The binder covers a mixed surface on its target, 4-aminobutyrate aminotransferase from Burkholderiales: nonpolar side chains on helices near the start of the chain shown, a stretch of strands bordered by charged residues, and the neighbouring loops. All structures and outcomes here are computed predictions, and none is a laboratory measurement.

The target sequence, which may be one domain of the enzyme, is: MAVLTVLDIIKDEGLLARATAIGERMRERLRGLAKQHHVIADVRGLGAMTGLELSTEGDLHRPATDLAAALKTEAAKRGLIILTCGNYNNIIRMMPPLTIEDAVLDEGLEIIEQSLVAAMQAQH

The starting design, a 73-residue minibinder with three helices, is: SEDERLATAGLALQDAAKKLKNKKKRKKAEKLLEKVTKLIDENGLGTRDGEMSEEIVKEIRKLLEEAAEVIRN

Computed backbone of the complex, before any changes:
């Protein structure tokens, strides 16, 4: 079975469970990081798709667009390609493949942490 | 939830589209799936309190079905 229809995908409970597990793992790590860094204003997601909202001191009325751009640059230096989204391009959007191994996912999350710290230092 | 199912379908179809040998079909499917991602970004991930509205969900489903049709044919 090489190709699934949209209906097959929506009904595939095993695929949905895998996406949820990936997303929960990501967001657990990122919410832990948010406790250390107030620039992370929110962590949210839909299945494996995860959004990391950056703002000045956690203030959602002060989106940190420049920090998000710097984080993207620092991640790319470390081999991780991420995207920005939202009306102010201050949300880091992460979309791992559903076949990702836990070890690879964990490595990506470590790169996100390292890149955030580097990006914050560069903004001084 | 239905929003999670739609997002998961988008990711699965993106992987399928990348494996297409036909360059025109691949680009067409990827363009449709980019529109899905943008709608999710703006409505699901872009707001803290937002569930995606019924109108947005319908548009996402339509785009996913169109992308799936391109991949099949």
């Amino acid at each position: 079975m090489a190709v699934l229809t949209v209906l097959d995908i929506i009904k595939d409970e095993g695929l949905l469970a895998r996406a949820t597990a990936i997303g929960e793992r990501m967001r657990e790590r990122l919410r832990g990081l948010a406790k250390q860094h107030h620039v992370i204003a929110d962590v949210r997601g839909l299945g494996a798709m995860t959004g990391l909202e950056l703002s000045t001191e956690g203030d959602l009325h002060r989106p940190a667009t420049d920090l998000a751009a710097a984080l993207k640059t620092e991640a790319a230096k470390r081999g991780l390609i991420i995207l920005t989204c939202g009306n102010y391009n201050n949300i880091i959007r992460m979309m791992p493949p559903l076949t990702i191994e836990d070890a690879v996912l964990d490595e990506g999350l470590e790169i996100i942490e390292q890149s955030l710290v580097a990006a914050m230092q560069a903004q001084h | 939830s239905e929003d999670e199912r739609l997002a998961t379908a988008g990711l699965a179809l993106q992987d399928a589209a990348k494996k297409l040998k036909n360059k025109k079909k691949r680009k067409k499917a990827e363009k449709l799936l980019e529109k899905v991602t943008k709608l999710i970004d703006e409505n699901g991930l872009g707001t803290r309190d937002g569930e995606m509205s019924e109108e947005i969900v319908k548009e996402i489903r339509k785009l996913l079905e169109e992308a799936a049709e391109v991949i099949r044919n």

Each variant is made from the current lead, meaning the best design so far, and is compared with it.

If we make p.Leu45Phe in helix 2 of the binder, do we lose affinity? No, predicted affinity is kept, and the starting design remains the current lead. Leucine lies against target Gly45 and Met49 while its backbone hydrogen-bonds to target Arg44. Phenylalanine retains these contacts and also reaches target Leu46, Thr50 and Arg93. The larger ring evidently fits, but touching more surface brings no clear gain here.

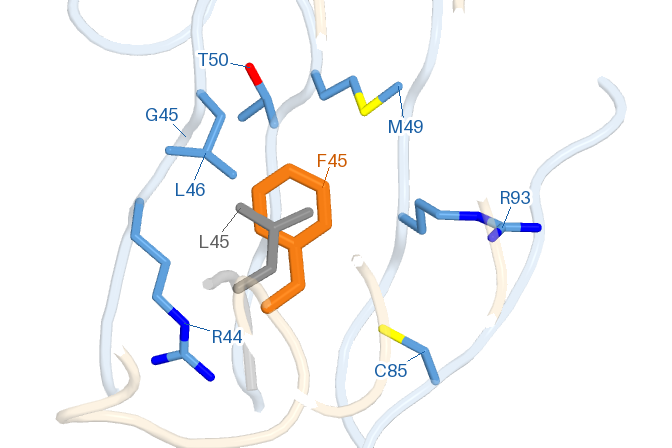
The mutation p.Leu45Phe is shown with the old side chain in gray, the new one in orange, and target residues including Arg44, Met49 and Arg93 in blue. Each close-up shows one of several predicted models, with close polar atoms joined by dashes; a bond that most other predictions lack is treated as absent in the text.

Is p.Gly44Tyr, also in helix 2, likely to hurt the interaction? No, it is predicted to help greatly, and this variant becomes the current lead. Glycine, lacking a side chain, only grazes target Arg44 and Leu46. Tyrosine rests against target Gly45 and Leu46, and binder Arg48 gains a hydrogen bond to the backbone of target Ala41. A plausible reading is that the broad ring covers a patch of strand that glycine leaves open.

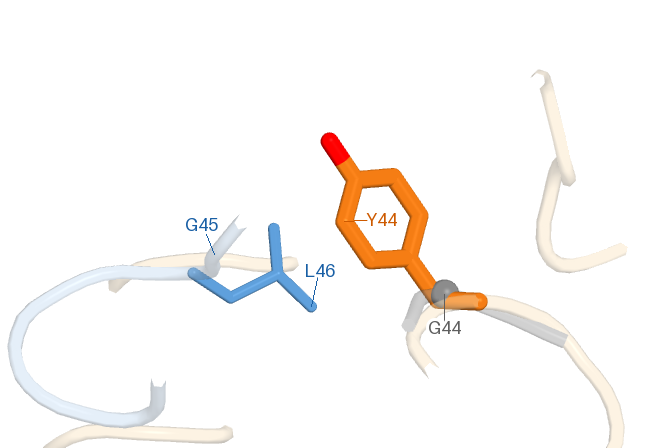
Binder p.Gly44Tyr appears beside target Gly45 and Leu46.

Consider p.Ala68Asn in helix 3. Does it raise, lower or preserve binding? It preserves predicted binding and is not carried forward. Alanine scarcely meets target Leu4, whereas asparagine hydrogen-bonds to that residue's backbone, and binder Arg72 also comes against it. A polar group gives up water to form such a bond, which may explain the lack of net benefit.

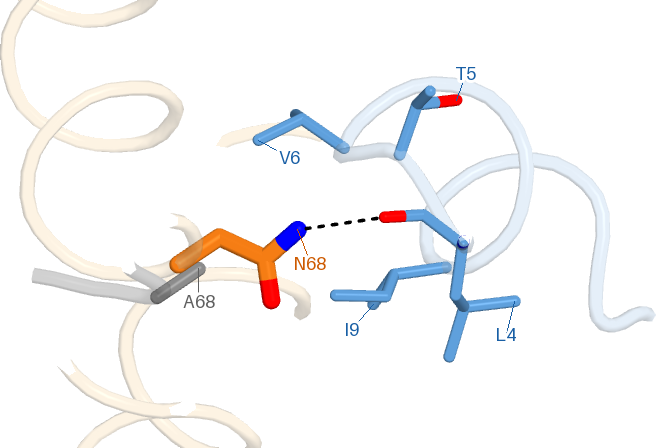
Binder p.Ala68Asn is shown with target Leu4, Thr5, Val6 and Ile9.

True or false: p.Arg72Pro, near the end of helix 3, makes the binder weaker? False, its modelled binding barely shifts, and the current lead stands. Arginine leans on target Val3, which proline only brushes. Proline often disrupts helices, but so near the chain's end there is probably little to disturb, and the contact appears dispensable.

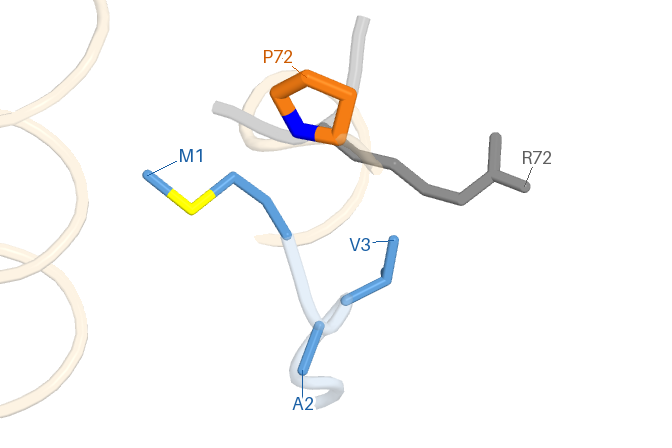
Binder p.Arg72Pro is shown with target Met1, Ala2 and Val3.

What are p.Ala7Leu in helix 1 and p.Tyr44Val in helix 2 likely to do together? They are predicted to diminish binding sharply, and both are dropped. Leucine touches target Leu46 and Met49, just as alanine does. Valine, however, trades the tyrosine's packing on target Gly45 and Leu46 for glancing contact with target Arg44 and Leu46.

The surroundings shift too. Binder Asp3 leaves target Leu46, binder Leu45 moves from target Gly45 to Cys85, and binder Arg48 loses its bond to target Ala41, although binder Thr47 gains a backbone bond to target Arg44. Losing the ring is the likelier cause, given its earlier benefit, but crowding by the new leucine cannot be excluded.

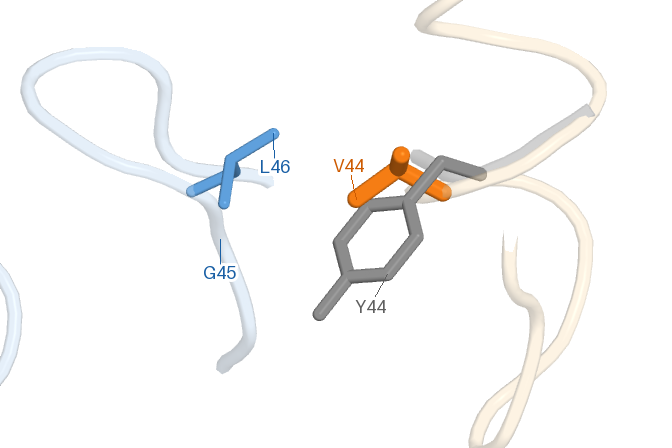
Binder p.Tyr44Val appears beside target Gly45 and Leu46.

If we make p.Leu45Asp in helix 2, do we lose affinity? Yes, predicted affinity falls steeply, so leucine stays. Aspartate holds no lasting contact, giving up the packing against target Gly45 and the backbone hydrogen bond to target Arg44. Binder Arg48 also loses touch with target Ala41 and Leu60. Since leucine and phenylalanine both serve here, the site probably needs nonpolar bulk and resists a short, charged group that prefers water.

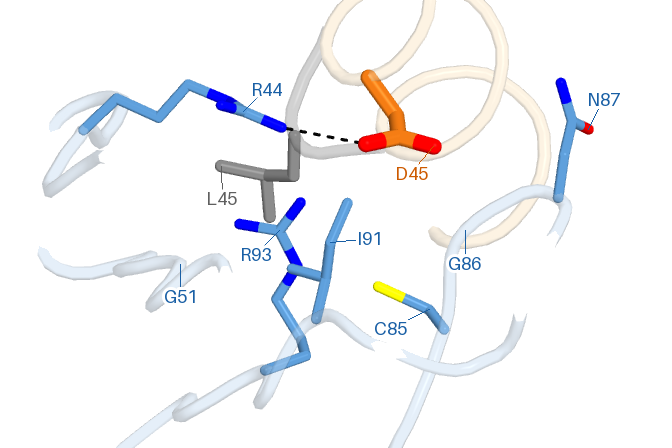
Binder p.Leu45Asp is shown with target residues including Arg44, Cys85, Ile91 and Arg93.

Would p.Glu65Arg in helix 3 be likely to hurt the interaction? No, the predicted interaction stays about the same, and the current lead is unchanged. Either side chain rests on target Val6, and binder Ile71 picks up contact with target Val3. Tolerance of a charge reversal suggests that the valine meets mainly the hydrocarbon stem of each residue.

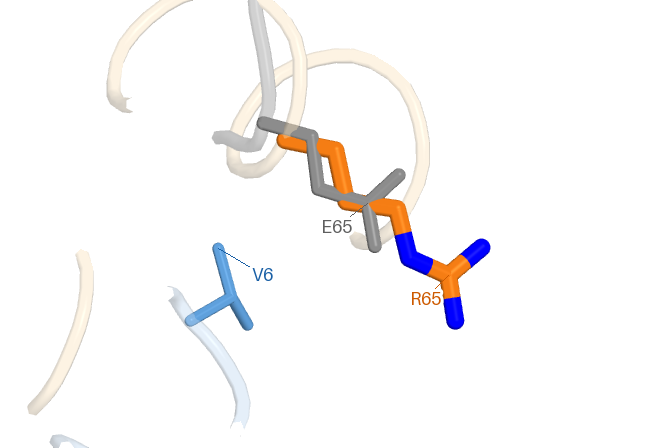
Binder p.Glu65Arg appears beside target Val6.

Consider p.Ala9Tyr in helix 1 together with p.Thr47Asp in the loop after helix 2. Do they raise, lower or preserve binding? They preserve computed binding, and neither is kept. Alanine sits on target Ile9, while tyrosine reaches target Leu7, Ile10 and Leu16 instead. Threonine just skims target Arg44, and aspartate skims both that residue and target Ile91.

Binder Leu13 and Ala68 gain contact with target Val6. In exchange, binder Arg5 stops packing on target Ile10, binder Leu45 leaves target Gly45, and binder Arg48 loses its bond to target Ala41. Gains and losses may cancel, though the mutations cannot be judged separately.

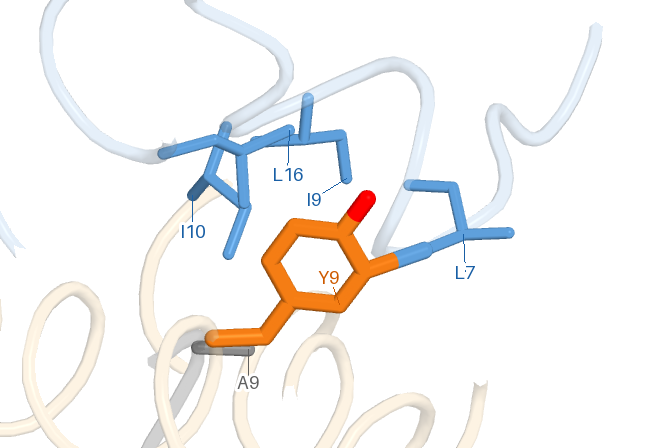
Binder p.Ala9Tyr is shown with target Leu7, Ile9, Ile10 and Leu16.

True or false: p.Ala68Lys in helix 3 weakens the binder? False, predicted binding hardly moves, and alanine stays. Its faint contact with target Leu4 gives way to lysine lying along target Thr5. With asparagine also neutral here, this looks like a permissive position where an added contact counts for little.

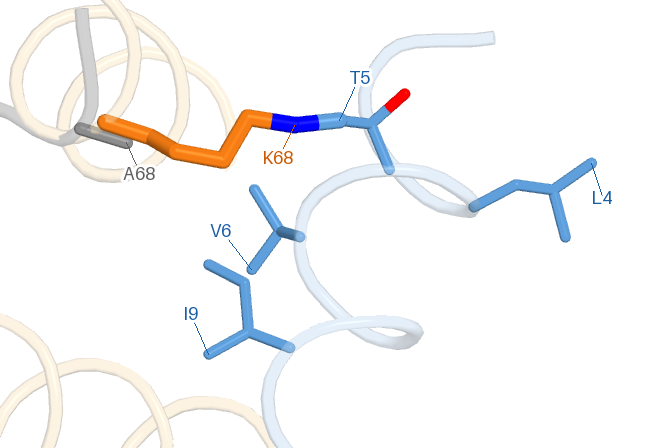
Binder p.Ala68Lys is shown with target Leu4, Thr5, Val6 and Ile9.

What are p.Leu6Lys in helix 1 and p.Arg48Tyr in the loop likely to do to binding? They are predicted to diminish it, and neither is adopted. Leucine only grazes target Ile10, and lysine finds no stable partner. Binder Arg48 forms salt bridges with target Asp42 and Glu53 and bonds to the backbone of target Ala41, although it lies near the like charge of target Arg44. Tyrosine keeps only the packing against target Asp42 and Leu60.

New contacts from binder Thr47 to target Arg44 and from binder Arg61 to target Val6 do not compensate. Blaming the lost salt bridges is tempting, but a paired change cannot establish the cause.

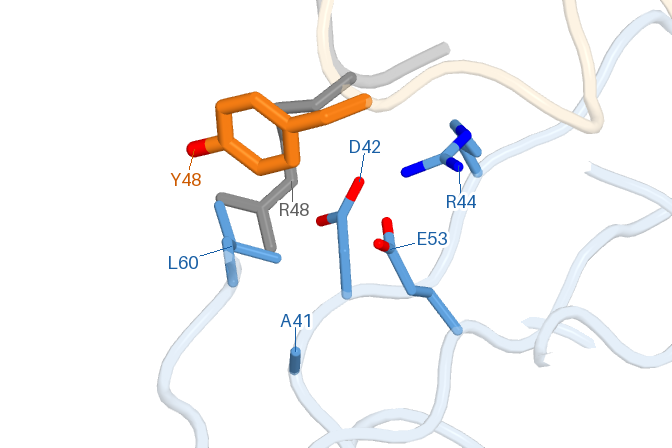
Binder p.Arg48Tyr is shown with target Ala41, Asp42, Arg44, Glu53 and Leu60.

If we make p.Arg48Ile alone, do we lose affinity? No, modelled affinity holds, and the current lead retains arginine. Isoleucine also gives up the salt bridges and the bond to target Ala41 while staying against target Asp42 and Leu60. Binder Thr47 gains a backbone bond to target Arg44, while binder Ala9 and Leu45 lose contact with target Ile9 and Gly45, respectively.

The salt bridges therefore seem expendable, perhaps because repulsion from target Arg44 offsets them. The previous variant may instead suffer from the tyrosine's shape or from p.Leu6Lys, and the contacts do not settle which.

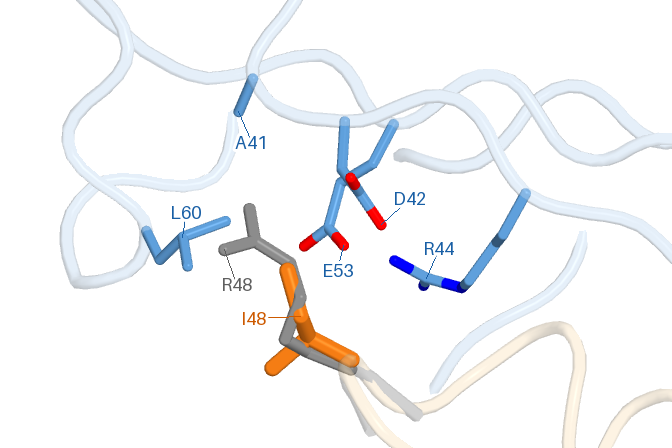
Binder p.Arg48Ile is shown with target Ala41, Asp42, Arg44, Glu53 and Leu60.

Is p.Gln14Arg in helix 1 likely to hurt the interaction? No, it is predicted to help, and this variant becomes the current lead. Glutamine hardly reaches target Met95. Arginine lies against it and hydrogen-bonds to the backbones of target Met95 and Pro96. Its length and its hydrogen-donating guanidinium group plausibly suit this loop, where backbone carbonyls offer partners without any acidic side chain.

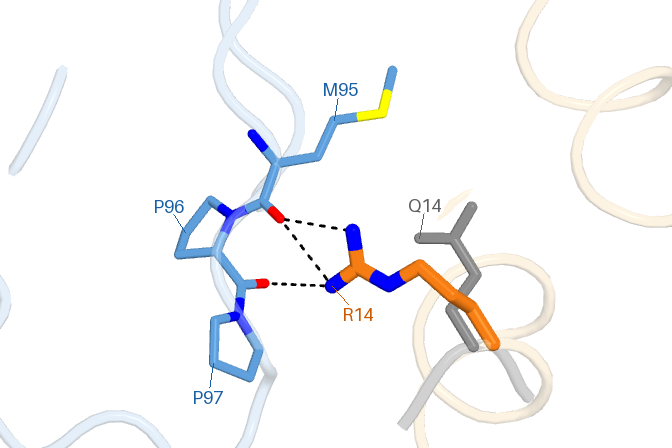
Binder p.Gln14Arg appears beside target Met95, Pro96 and Pro97.

Consider p.Ala16Lys in helix 1 together with p.Leu45Phe in helix 2. Do they raise, lower or preserve binding? They raise predicted binding, and both enter the current lead. Alanine has no regular partner, whereas the longer lysine reaches target Leu4. Phenylalanine keeps the leucine's backbone bond to target Arg44 and its packing on target Met49 and Thr50, and spreads onto target Arg44, Gly45, Gly51 and Arg93.

Binder Tyr44 and Thr47 also gain contacts with target Arg44, as does binder Leu64 with target Val6, while binder Ala7 leaves target Met49 and binder Arg48 stops packing on target Asp42. Because p.Leu45Phe alone is neutral in the starting design, the gain could come from the lysine, from the ring in its changed surroundings, or from both.

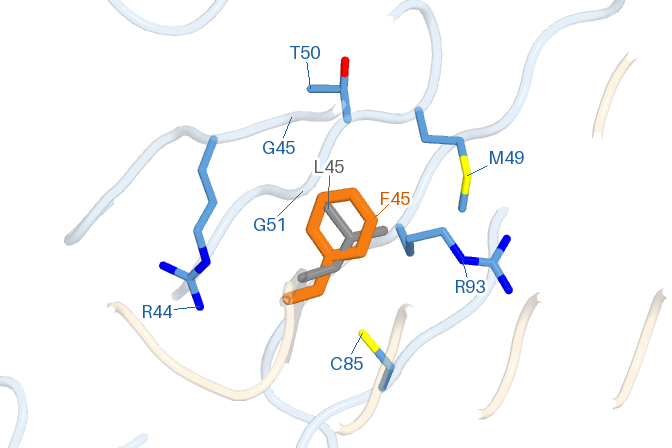
Binder p.Leu45Phe is shown with target residues including Arg44, Met49, Thr50, Gly51 and Arg93.

True or false: p.Asp49Lys in the loop makes the binder weaker? False, computed binding barely changes, and aspartate stays. Neither residue engages the target consistently, so the reversed charge probably has little to act on.

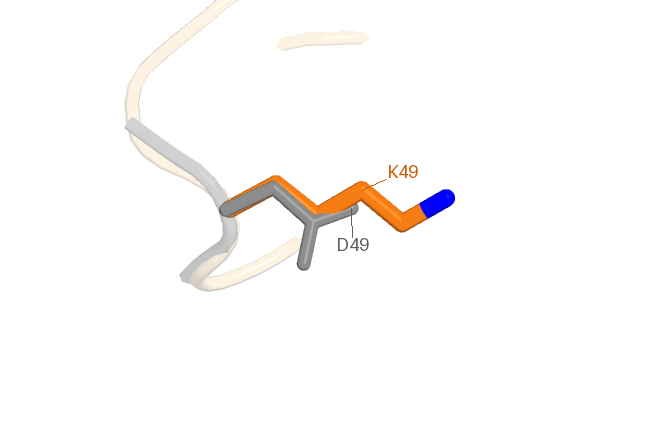
Binder p.Asp49Lys is shown with no target residue close enough to draw.

What is p.Glu4Ala in helix 1 likely to do to binding? Next to nothing is predicted, and it is not kept. Glutamate rests on target Leu46, while alanine only brushes target Leu46 and Gly47. Other binder residues, including Tyr44, cover that leucine, which may make the glutamate redundant.

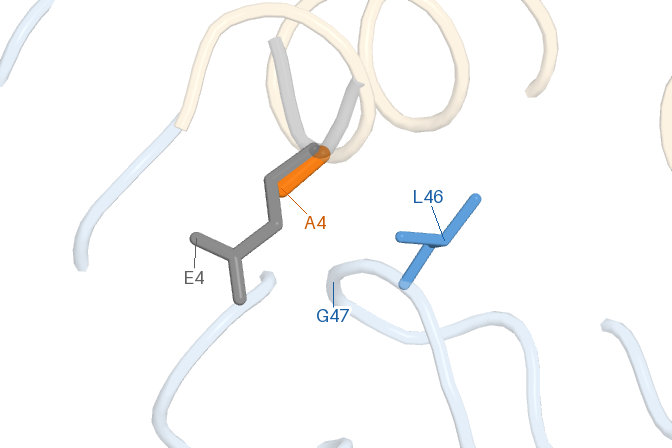
Binder p.Glu4Ala appears beside target Leu46 and Gly47.

If we make p.Met52Leu in the loop, do we lose affinity? No, expected affinity is maintained, and the current lead stands. Methionine makes only marginal contact with target Leu46 and leucine makes none that persists, so there seems little to lose.

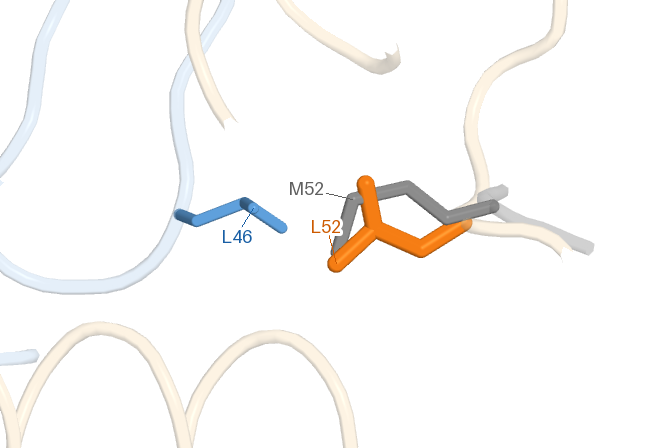
Binder p.Met52Leu is shown with target Leu46.

Would p.Lys35Arg in helix 2 be likely to hurt the interaction? No, the modelled interaction stays much the same, and lysine remains. The exchange preserves the positive charge, and neither side chain holds a contact with the target.

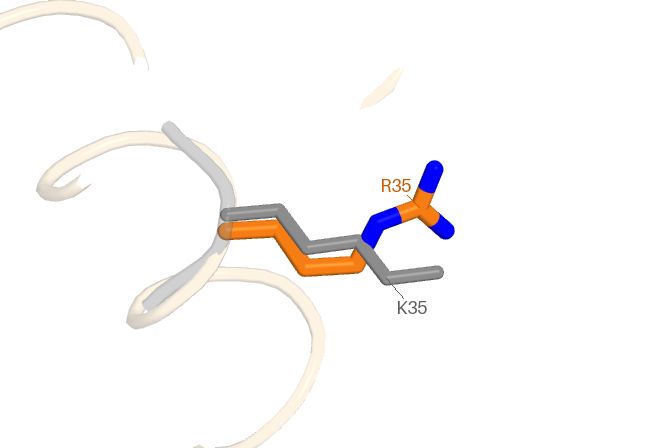
Binder p.Lys35Arg is shown with no target residue near enough to appear.

Consider p.Leu11Gln in helix 1. Does it raise, lower or preserve binding? It preserves predicted binding and is not carried forward. Leucine nestles among target Ala48, Met49, Met95 and Leu98. Glutamine keeps all but the first and hydrogen-bonds to the backbone of target Pro96, while binder Arg14 loses its bonds to target Met95 and Pro96. Binder Glu4 shifts from target Leu46 to Gly47 and bonds to target Thr20. The new hydrogen bonds may simply replace the old ones.

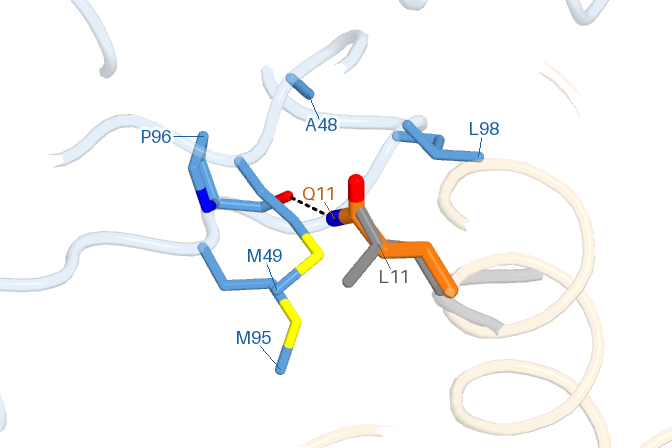
Binder p.Leu11Gln is shown with target Ala48, Met49, Met95, Pro96 and Leu98.

The best design overall carries p.Gln14Arg, p.Ala16Lys, p.Gly44Tyr and p.Leu45Phe. It is predicted to bind far better than the starting design, and its interface is modelled with confidence.

Its sequence is: SEDERLATAGLALRDKAKKLKNKKKRKKAEKLLEKVTKLIDENYFGTRDGEMSEEIVKEIRKLLEEAAEVIRN

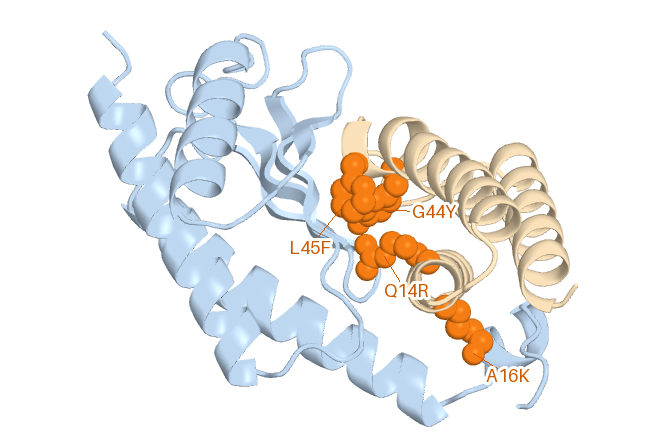
The whole final complex is shown with the target in pale blue, the binder in pale orange, and side chains that differ from the start as orange spheres.

For this target, the predictions chiefly favor covering the surface from target Arg44 to Gly51 with an aromatic ring such as tyrosine at binder position 44 and a large nonpolar residue, leucine or phenylalanine, at position 45. They also favor arginine at binder position 14, reaching the backbone of target Met95 and Pro96. Lysine at binder position 16, against target Leu4, is supported only in company with Phe45. Binder Arg5 and Asp41 form salt bridges with target Glu13 and Arg93, respectively, and binder Thr8, Ala12 and Leu13 cover the target's helices, though no variant tests these residues.

Binder position 11 accepts leucine or glutamine, and position 48 accepts arginine or isoleucine. The mutations tried at binder positions 4, 35, 49, 52, 65, 68 and 72 make little predicted difference, even where they add contacts. The predictions disfavor p.Leu6Lys paired with p.Arg48Tyr and, most strongly, aspartate at binder position 45 or valine in place of binder Tyr44 when paired with p.Ala7Leu.